Engineer: The target is an anti-sigma factor antagonist from Bacillales, possibly a single domain of it: MLQYSTTQEDSHLTVTFDGDFDIEATELIQDTIKPMLSDYSIVTINLSKVPFVDSSGMGLLIDLVRSMESSATVVRIAEVREEVFEVFELLQLPEILGEGTFV

The starting nanobody, numbered sequentially rather than by an antibody scheme, is: EVQLQASGGGFVQPGGSLRLSCAASGYIHPYFILGWFRQAPGKEREFVSAILWGDGGLTYYADSVKGRFTISRDNSKNTVYLQMNSLRAEDTATYYCAPVGYGFGGRGERYYDYWGQGTQVTVSS

Computed backbone of the complex, before any changes:
Amino acid sequence: MLQYSTTQEDSHLTVTFDGDFDIEATELIQDTIKPMLSDYSIVTINLSKVPFVDSSGMGLLIDLVRSMESSATVVRIAEVREEVFEVFELLQLPEILGEGTFV
Amino acid sequence: EVQLQASGGGFVQPGGSLRLSCAASGYIHPYFILGWFRQAPGKEREFVSAILWGDGGLTYYADSVKGRFTISRDNSKNTVYLQMNSLRAEDTATYYCAPVGYGFGGRGERYYDYWGQGTQVTVSS
Repeated sequence: MLQYSTTQEDSHLTVTFDGDFDIEATELIQDTIKPMLSDYSIVTINLSKVPFVDSSGMGLLIDLVRSMESSATVVRIAEVREEVFEVFELLQLPEILGEGTFV
Repeated sequence: EVQLQASGGGFVQPGGSLRLSCAASGYIHPYFILGWFRQAPGKEREFVSAILWGDGGLTYYADSVKGRFTISRDNSKNTVYLQMNSLRAEDTATYYCAPVGYGFGGRGERYYDYWGQGTQVTVSS
């Protein structure tokens, strides 16, 4: 089951996920994570502890980032493990979500 | 668990059109991403197009196919389509459909190891 922790400094929120980013994360992302992000100027999604992202996880991540496009909140994705990032690059996610999204 | 089967390939002249099908069996969750990939002999597999299954069905295209290829889906047939227009010789490849992240997110296997046989598209005079 996917877990998370947060750290906050001024208007910058960092959400660190821990575990598999898959279909089991749907309610967490939609009901808990999304609602908290709009209060911040910058949100960093840290994936250092996420070893696996499946197709549903990719869709949830894309939806999470895209949902903030209409707000003033800048979303960044950080510390993606190399093997996970290879899948992101295969799908051209940096191009799709914006090159500044991945840090 | 979703199983995908690509079909509809064939031989076509440059400038021609072809429509590929990716039939899915089983339930498809709205956040599921289905991708089309292709591989020419001696080259690495490359992304072609993808579609988010649910409502709002966001679509994604590689730059090399934008404006020529269109991905779509038909809920009644549980099928994703890739309409390929203005085909060029460089589009010649085996085309695969696969769930994005399938197998890779599951316990250390890369998902493209489970892409099935694909369907051949050959564009030549």

How does it sit?

Analyst: Every structure and binding effect here is inferred by computation, not observed. In CDR1, Tyr31 hydrogen-bonds to target Gln30 and lies against the helix bearing Gly59, while Ile33 and CDR3's Val100 make backbone hydrogen bonds to target Ser55. Framework residues Phe37, Phe47 and Tyr60 cover a hydrophobic target patch including Leu90, Leu91 and Ile96.

Engineer: How does Tyr102→Ser, in CDR3, affect recognition of the target?

Analyst: Predicted recognition improves. The tyrosine only grazes target Ser55, whereas serine meets target Val84 and hydrogen-bonds to the backbone of target Val53 through both its own backbone and its hydroxyl. A small polar residue seems to suit this exposed loop backbone. This becomes the baseline.

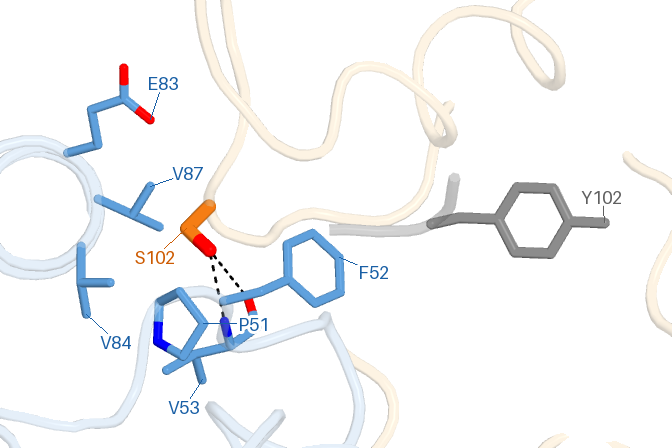
Tyr102→Ser near target Val53 and Val84, with the old side chain gray, the new one orange and target residues blue. Throughout, dashed lines are the polar contacts of just the one model drawn; the text follows the consensus of the predictions, so the two can differ.

Engineer: If Tyr31→Gln and Ser102→Leu were made, would binding suffer?

Analyst: Yes, predicted binding suffers badly, and no reliable pose emerges. The candidate gives up the ring lying on target Ser56, Gly59, Leu60 and Asp63, plus the hydroxyl bonded to target Val53. Either loss could be responsible.

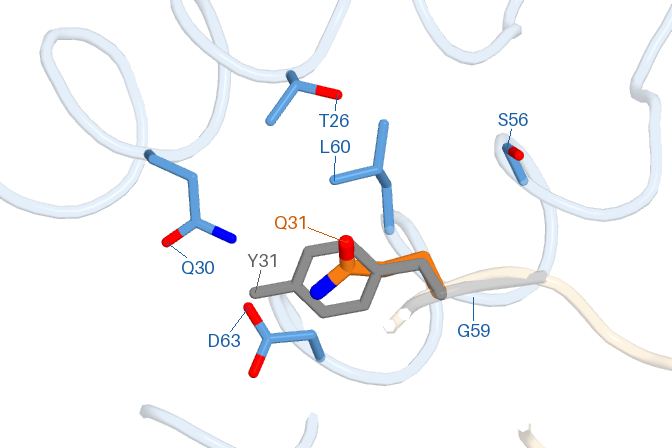
Tyr31→Gln with target Gln30, Gly59, Leu60 and Asp63.

Engineer: What's the verdict on Tyr31→Arg with Pro99→Arg, in CDR3?

Analyst: Very unfavorable: much weaker predicted binding, with no trustworthy placement. Arginine may be a poor replacement for the flat ring at 31, and losing Pro99, which only brushes target Ser55, could loosen CDR3.

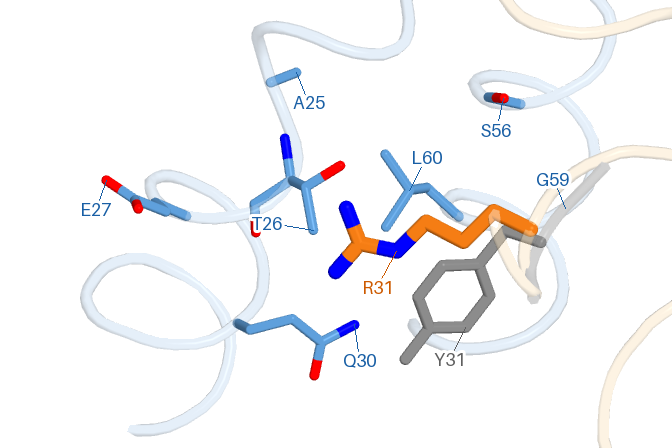
Tyr31→Arg with target Thr26, Glu27 and Gln30.

Engineer: Is His29→Asp in CDR1, with Leu52→Ile in CDR2, a help, a hindrance or neither?

Analyst: A large predicted help. Asp29 keeps histidine's contact with target Ile23 and adds a hydrogen bond to target Ser56. Leu52 hardly reaches target Gly59, while Ile52 rests against target Ile62. Both could contribute, and both join the baseline.

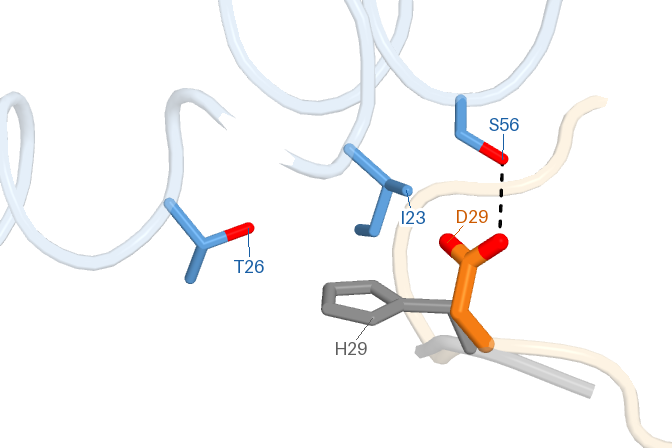
His29→Asp with target Ile23, Thr26 and Ser56.

Engineer: Should Gly108→Asn and Tyr111→Arg, both in CDR3, go into affinity maturation?

Analyst: They're optional; predicted binding is about the same. Gly108 skims target Glu83, Asn108 makes no lasting contact, and neither residue at 111 engages the target steadily in these models. The baseline stays.

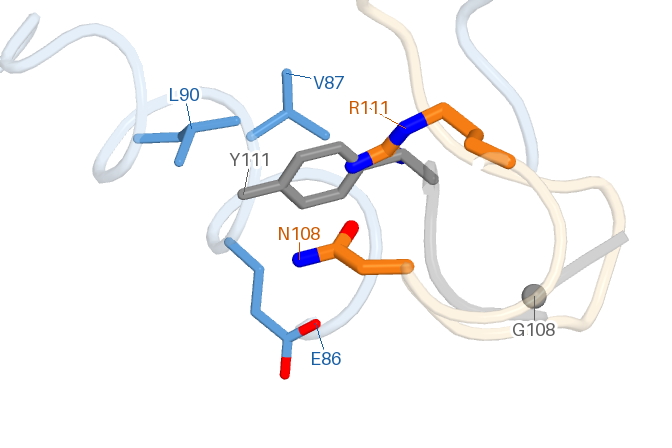
Gly108→Asn and Tyr111→Arg with target Glu86, Val87 and Leu90.

Engineer: What does Asp29→Leu do to recognition?

Analyst: Predicted recognition suffers severely, leaving no dependable pose. Although target Ile23 is hydrophobic, leucine cannot replace aspartate's hydrogen bond to target Ser56. As a lone substitution, it suggests this spot needs a polar group.

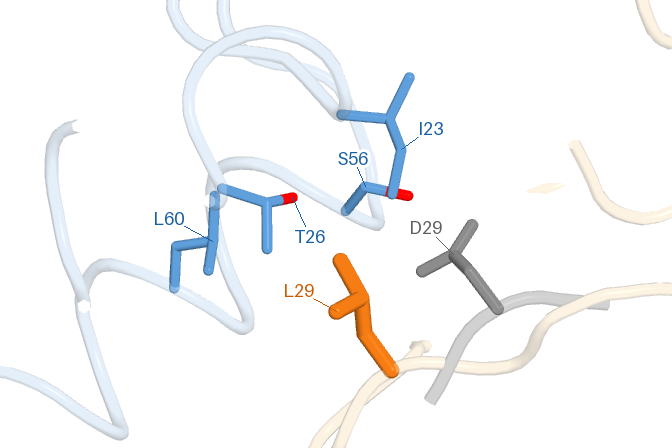
Asp29→Leu with target Ile23 and Ser56.

Engineer: Would binding suffer with Phe32→Trp in CDR1 and Gly101→Ser in CDR3?

Analyst: Yes, it is expected to weaken. Tryptophan meets target Ser55 just as phenylalanine does. Gly101 lightly touches target Val53 through Ser55 and Val87; serine presses on target Phe52 and Asp54, and binder Val100 gains a backbone bond to target Ser55. Those gains don't explain the decline.

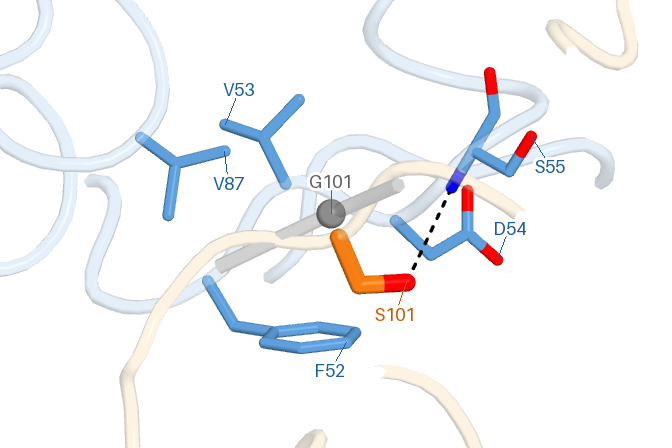
Gly101→Ser with target Phe52, Asp54 and Ser55.

Engineer: What's the binding verdict on Tyr31→His with Ser102→Tyr?

Analyst: Unfavorable: weaker predicted binding. His31 keeps the bond to target Gln30 but loses target Ser56. Tyr102 touches target Phe52, Glu83 and Val87 and retains the backbone bond to Val53, but not the side-chain one. Binder Lys66 also loses its bond to target Gln92. Undoing the helpful serine probably explains part of this.

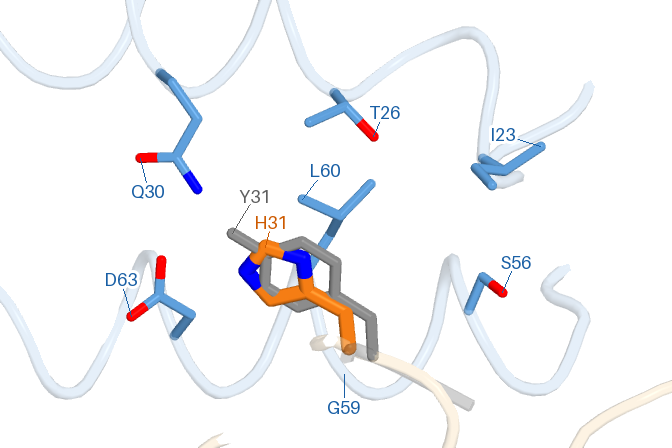
Tyr31→His with target Gln30, Ser56 and Gly59.

Engineer: Do Ile33→Ala and Ile52→Leu help, hinder or neither?

Analyst: They're a major predicted hindrance. Ala33 still bonds to target Ser55 through its backbone but no longer covers target Met58 and Gly59. Leu52 keeps target Ile62 and adds Gly59. Lost hydrophobic packing at 33 is a plausible cause, though it isn't isolated.

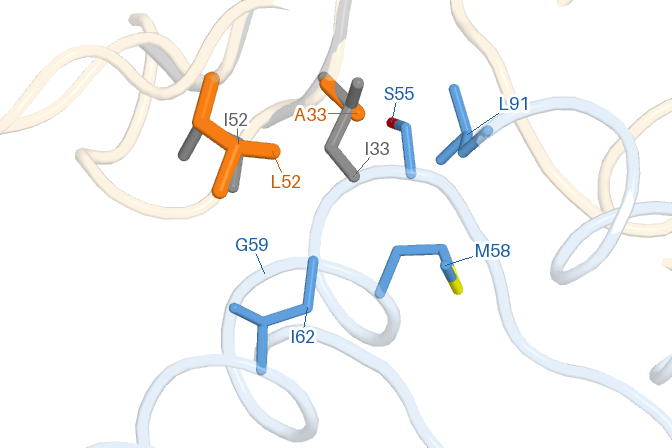
Ile33→Ala and Ile52→Leu with target Met58, Gly59 and Ile62.

Engineer: Should Pro99→Thr go into affinity maturation?

Analyst: No; it is predicted to undermine binding heavily, and no convincing pose results. Proline's faint contact with target Ser55 can't explain that. Its ring may hold CDR3 in shape, which would also fit the arginine candidate.

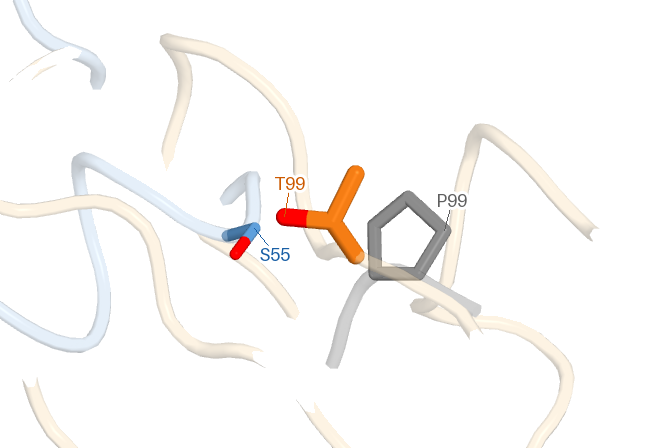
Pro99→Thr beside target Ser55.

Engineer: How does recognition respond to Tyr31→Thr with Tyr112→Leu, in CDR3?

Analyst: Predicted recognition falls sharply. Thr31 bonds to the backbone of target Ser56 but loses target Gln30 and Asp63, presumably being too short. Binder Asp29 loses its Ser56 bond, and binder Leu58 leaves target Arg66. Neither residue at 112 contacts the target steadily, though an indirect effect is possible.

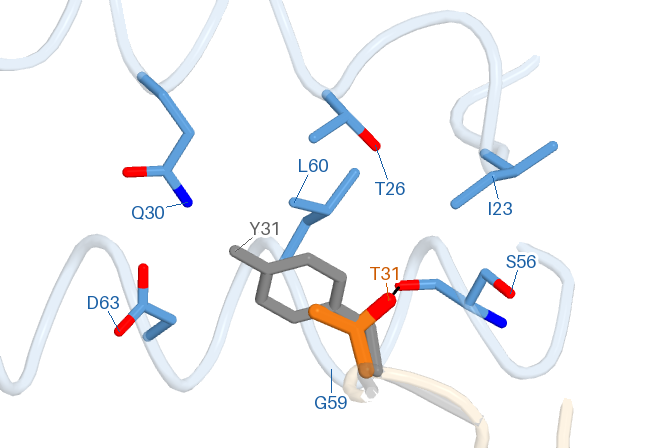
Tyr31→Thr with target Gln30, Ser56 and Asp63.

Engineer: If Ile33→Phe and Gly108→Asp were made, would binding suffer?

Analyst: Yes, by prediction. Phe33 keeps target Ser55 and Met58, trading Gly59 for Ile62 and Leu91, while binder Lys66 loses target Gln92. Asp108 grazes target Phe52 instead of Glu83. The bulkier ring may shift the fit, or the new charge may be unwelcome near acidic target residues.

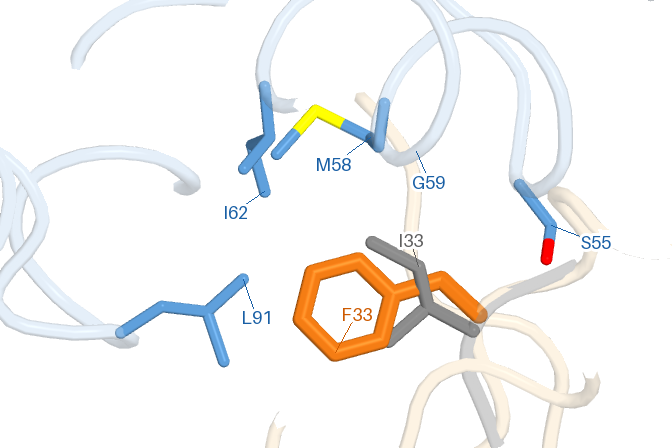
Ile33→Phe with target Met58, Ile62 and Leu91.

Engineer: What's the verdict on Asp29→Asn with Gly101→Tyr?

Analyst: Unfavorable: binding is modelled as weaker. Asn29 preserves both contacts, target Ile23 and Ser56, without the charge. Tyr101, like serine there, leans on target Phe52 and Asp54. A side chain may disturb this stretch of CDR3, but neither candidate changes the glycine alone.

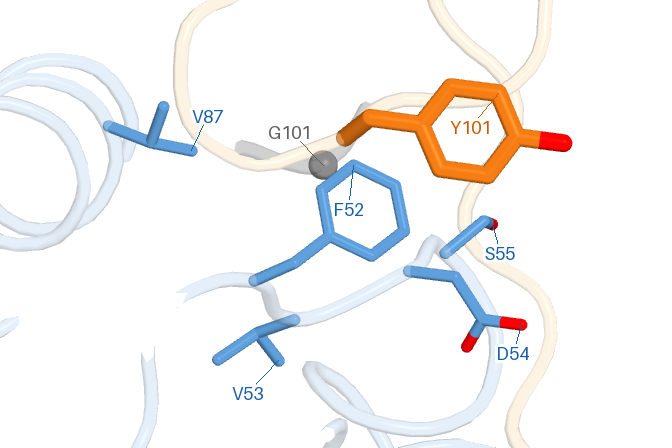
Gly101→Tyr with target Phe52, Val53 and Asp54.

Engineer: Is Phe32→Tyr with Ile52→Thr a help, a hindrance or neither?

Analyst: A predicted help. Tyr32 keeps the ring against target Ser55, Thr52 gives up target Ile62, and the binder's framework Asp63 gains a hydrogen bond to target Gln92. The substituted residues' contacts don't explain the gain, but packing at 52 appears dispensable. Both enter the baseline.

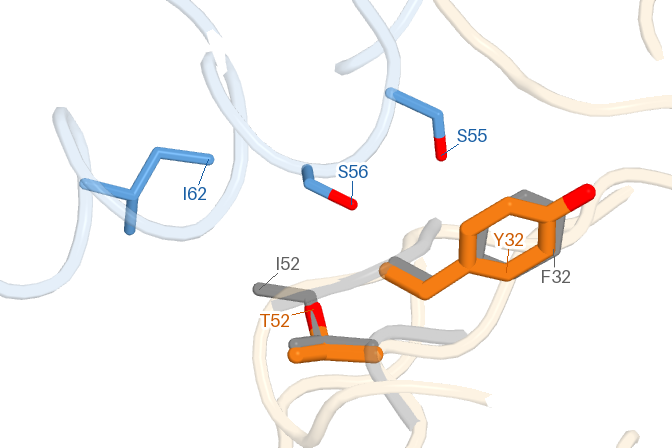
Phe32→Tyr and Ile52→Thr with target Ser55, Ser56 and Ile62.

Engineer: Should Tyr32→Val and Leu58→Gly, in CDR2, go into affinity maturation?

Analyst: No; they're expected to weaken binding. Valine only skims target Ser55 and Ser56, and glycine nearly loses leucine's contact with target Arg66. Both remove packing, which extra backbone bonding from binder Val100 to target Ser55 apparently can't offset.

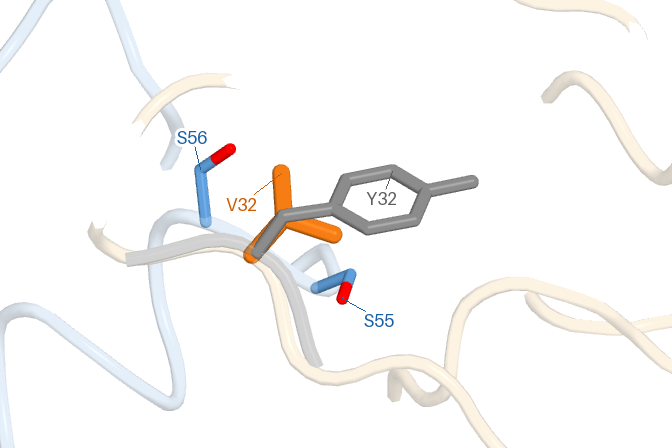
Tyr32→Val with target Ser55 and Ser56.

Engineer: What do Asp29→Glu and Tyr32→Phe do to recognition?

Analyst: Predicted recognition suffers. Glu29 retains target Ile23 and the Ser56 bond, now also packing against that serine, and Phe32 still meets target Ser55. The contacts offer no clear cause; the longer acid or the missing hydroxyl could matter.

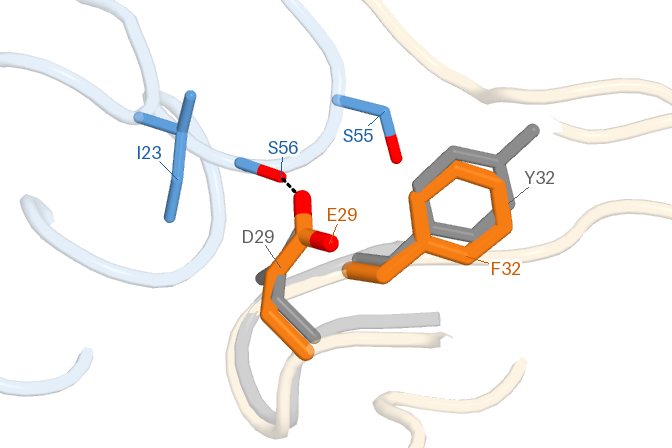
Asp29→Glu and Tyr32→Phe with target Ile23, Ser55 and Ser56.

Engineer: Which design comes out best overall?

Analyst: The one carrying His29→Asp, Phe32→Tyr, Leu52→Thr and Tyr102→Ser. It has a confidently modelled interface and is predicted to bind far better than the start: EVQLQASGGGFVQPGGSLRLSCAASGYIDPYYILGWFRQAPGKEREFVSAITWGDGGLTYYADSVKGRFTISRDNSKNTVYLQMNSLRAEDTATYYCAPVGSGFGGRGERYYDYWGQGTQVTVSS

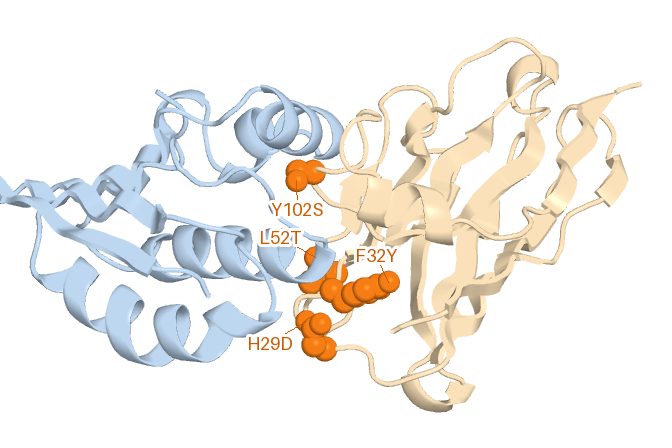
The final complex, with the target pale blue, the binder pale orange and side chains differing from the start as orange spheres.

Engineer: So what does this target want from a binder?

Analyst: The predictions favor a close CDR1 fit around target Ser55 through Leu60. That means a short acid at 29 bonding to target Ser56, tyrosine at 31 reaching target Gln30, tyrosine at 32 against target Ser55, and a medium hydrophobe, isoleucine, at 33 over target Met58 and Gly59. In CDR3 they favor Pro99, Gly101 and a small hydroxyl at 102 for the backbone of target Val53.

Binder Phe47, Tyr60 and Val100 cover the hydrophobic patch around target Leu91, binder Asp63 and Lys66 bond to target Gln92, and binder Leu58 rests on target Arg66. Threonine suffices at binder position 52.

The clearest things to avoid are leucine at 29, losing Pro99 and restoring tyrosine at 102. Replacing Tyr31, resizing Ile33 or adding a side chain at 101 also looks unfavorable, though that evidence comes only from paired substitutions.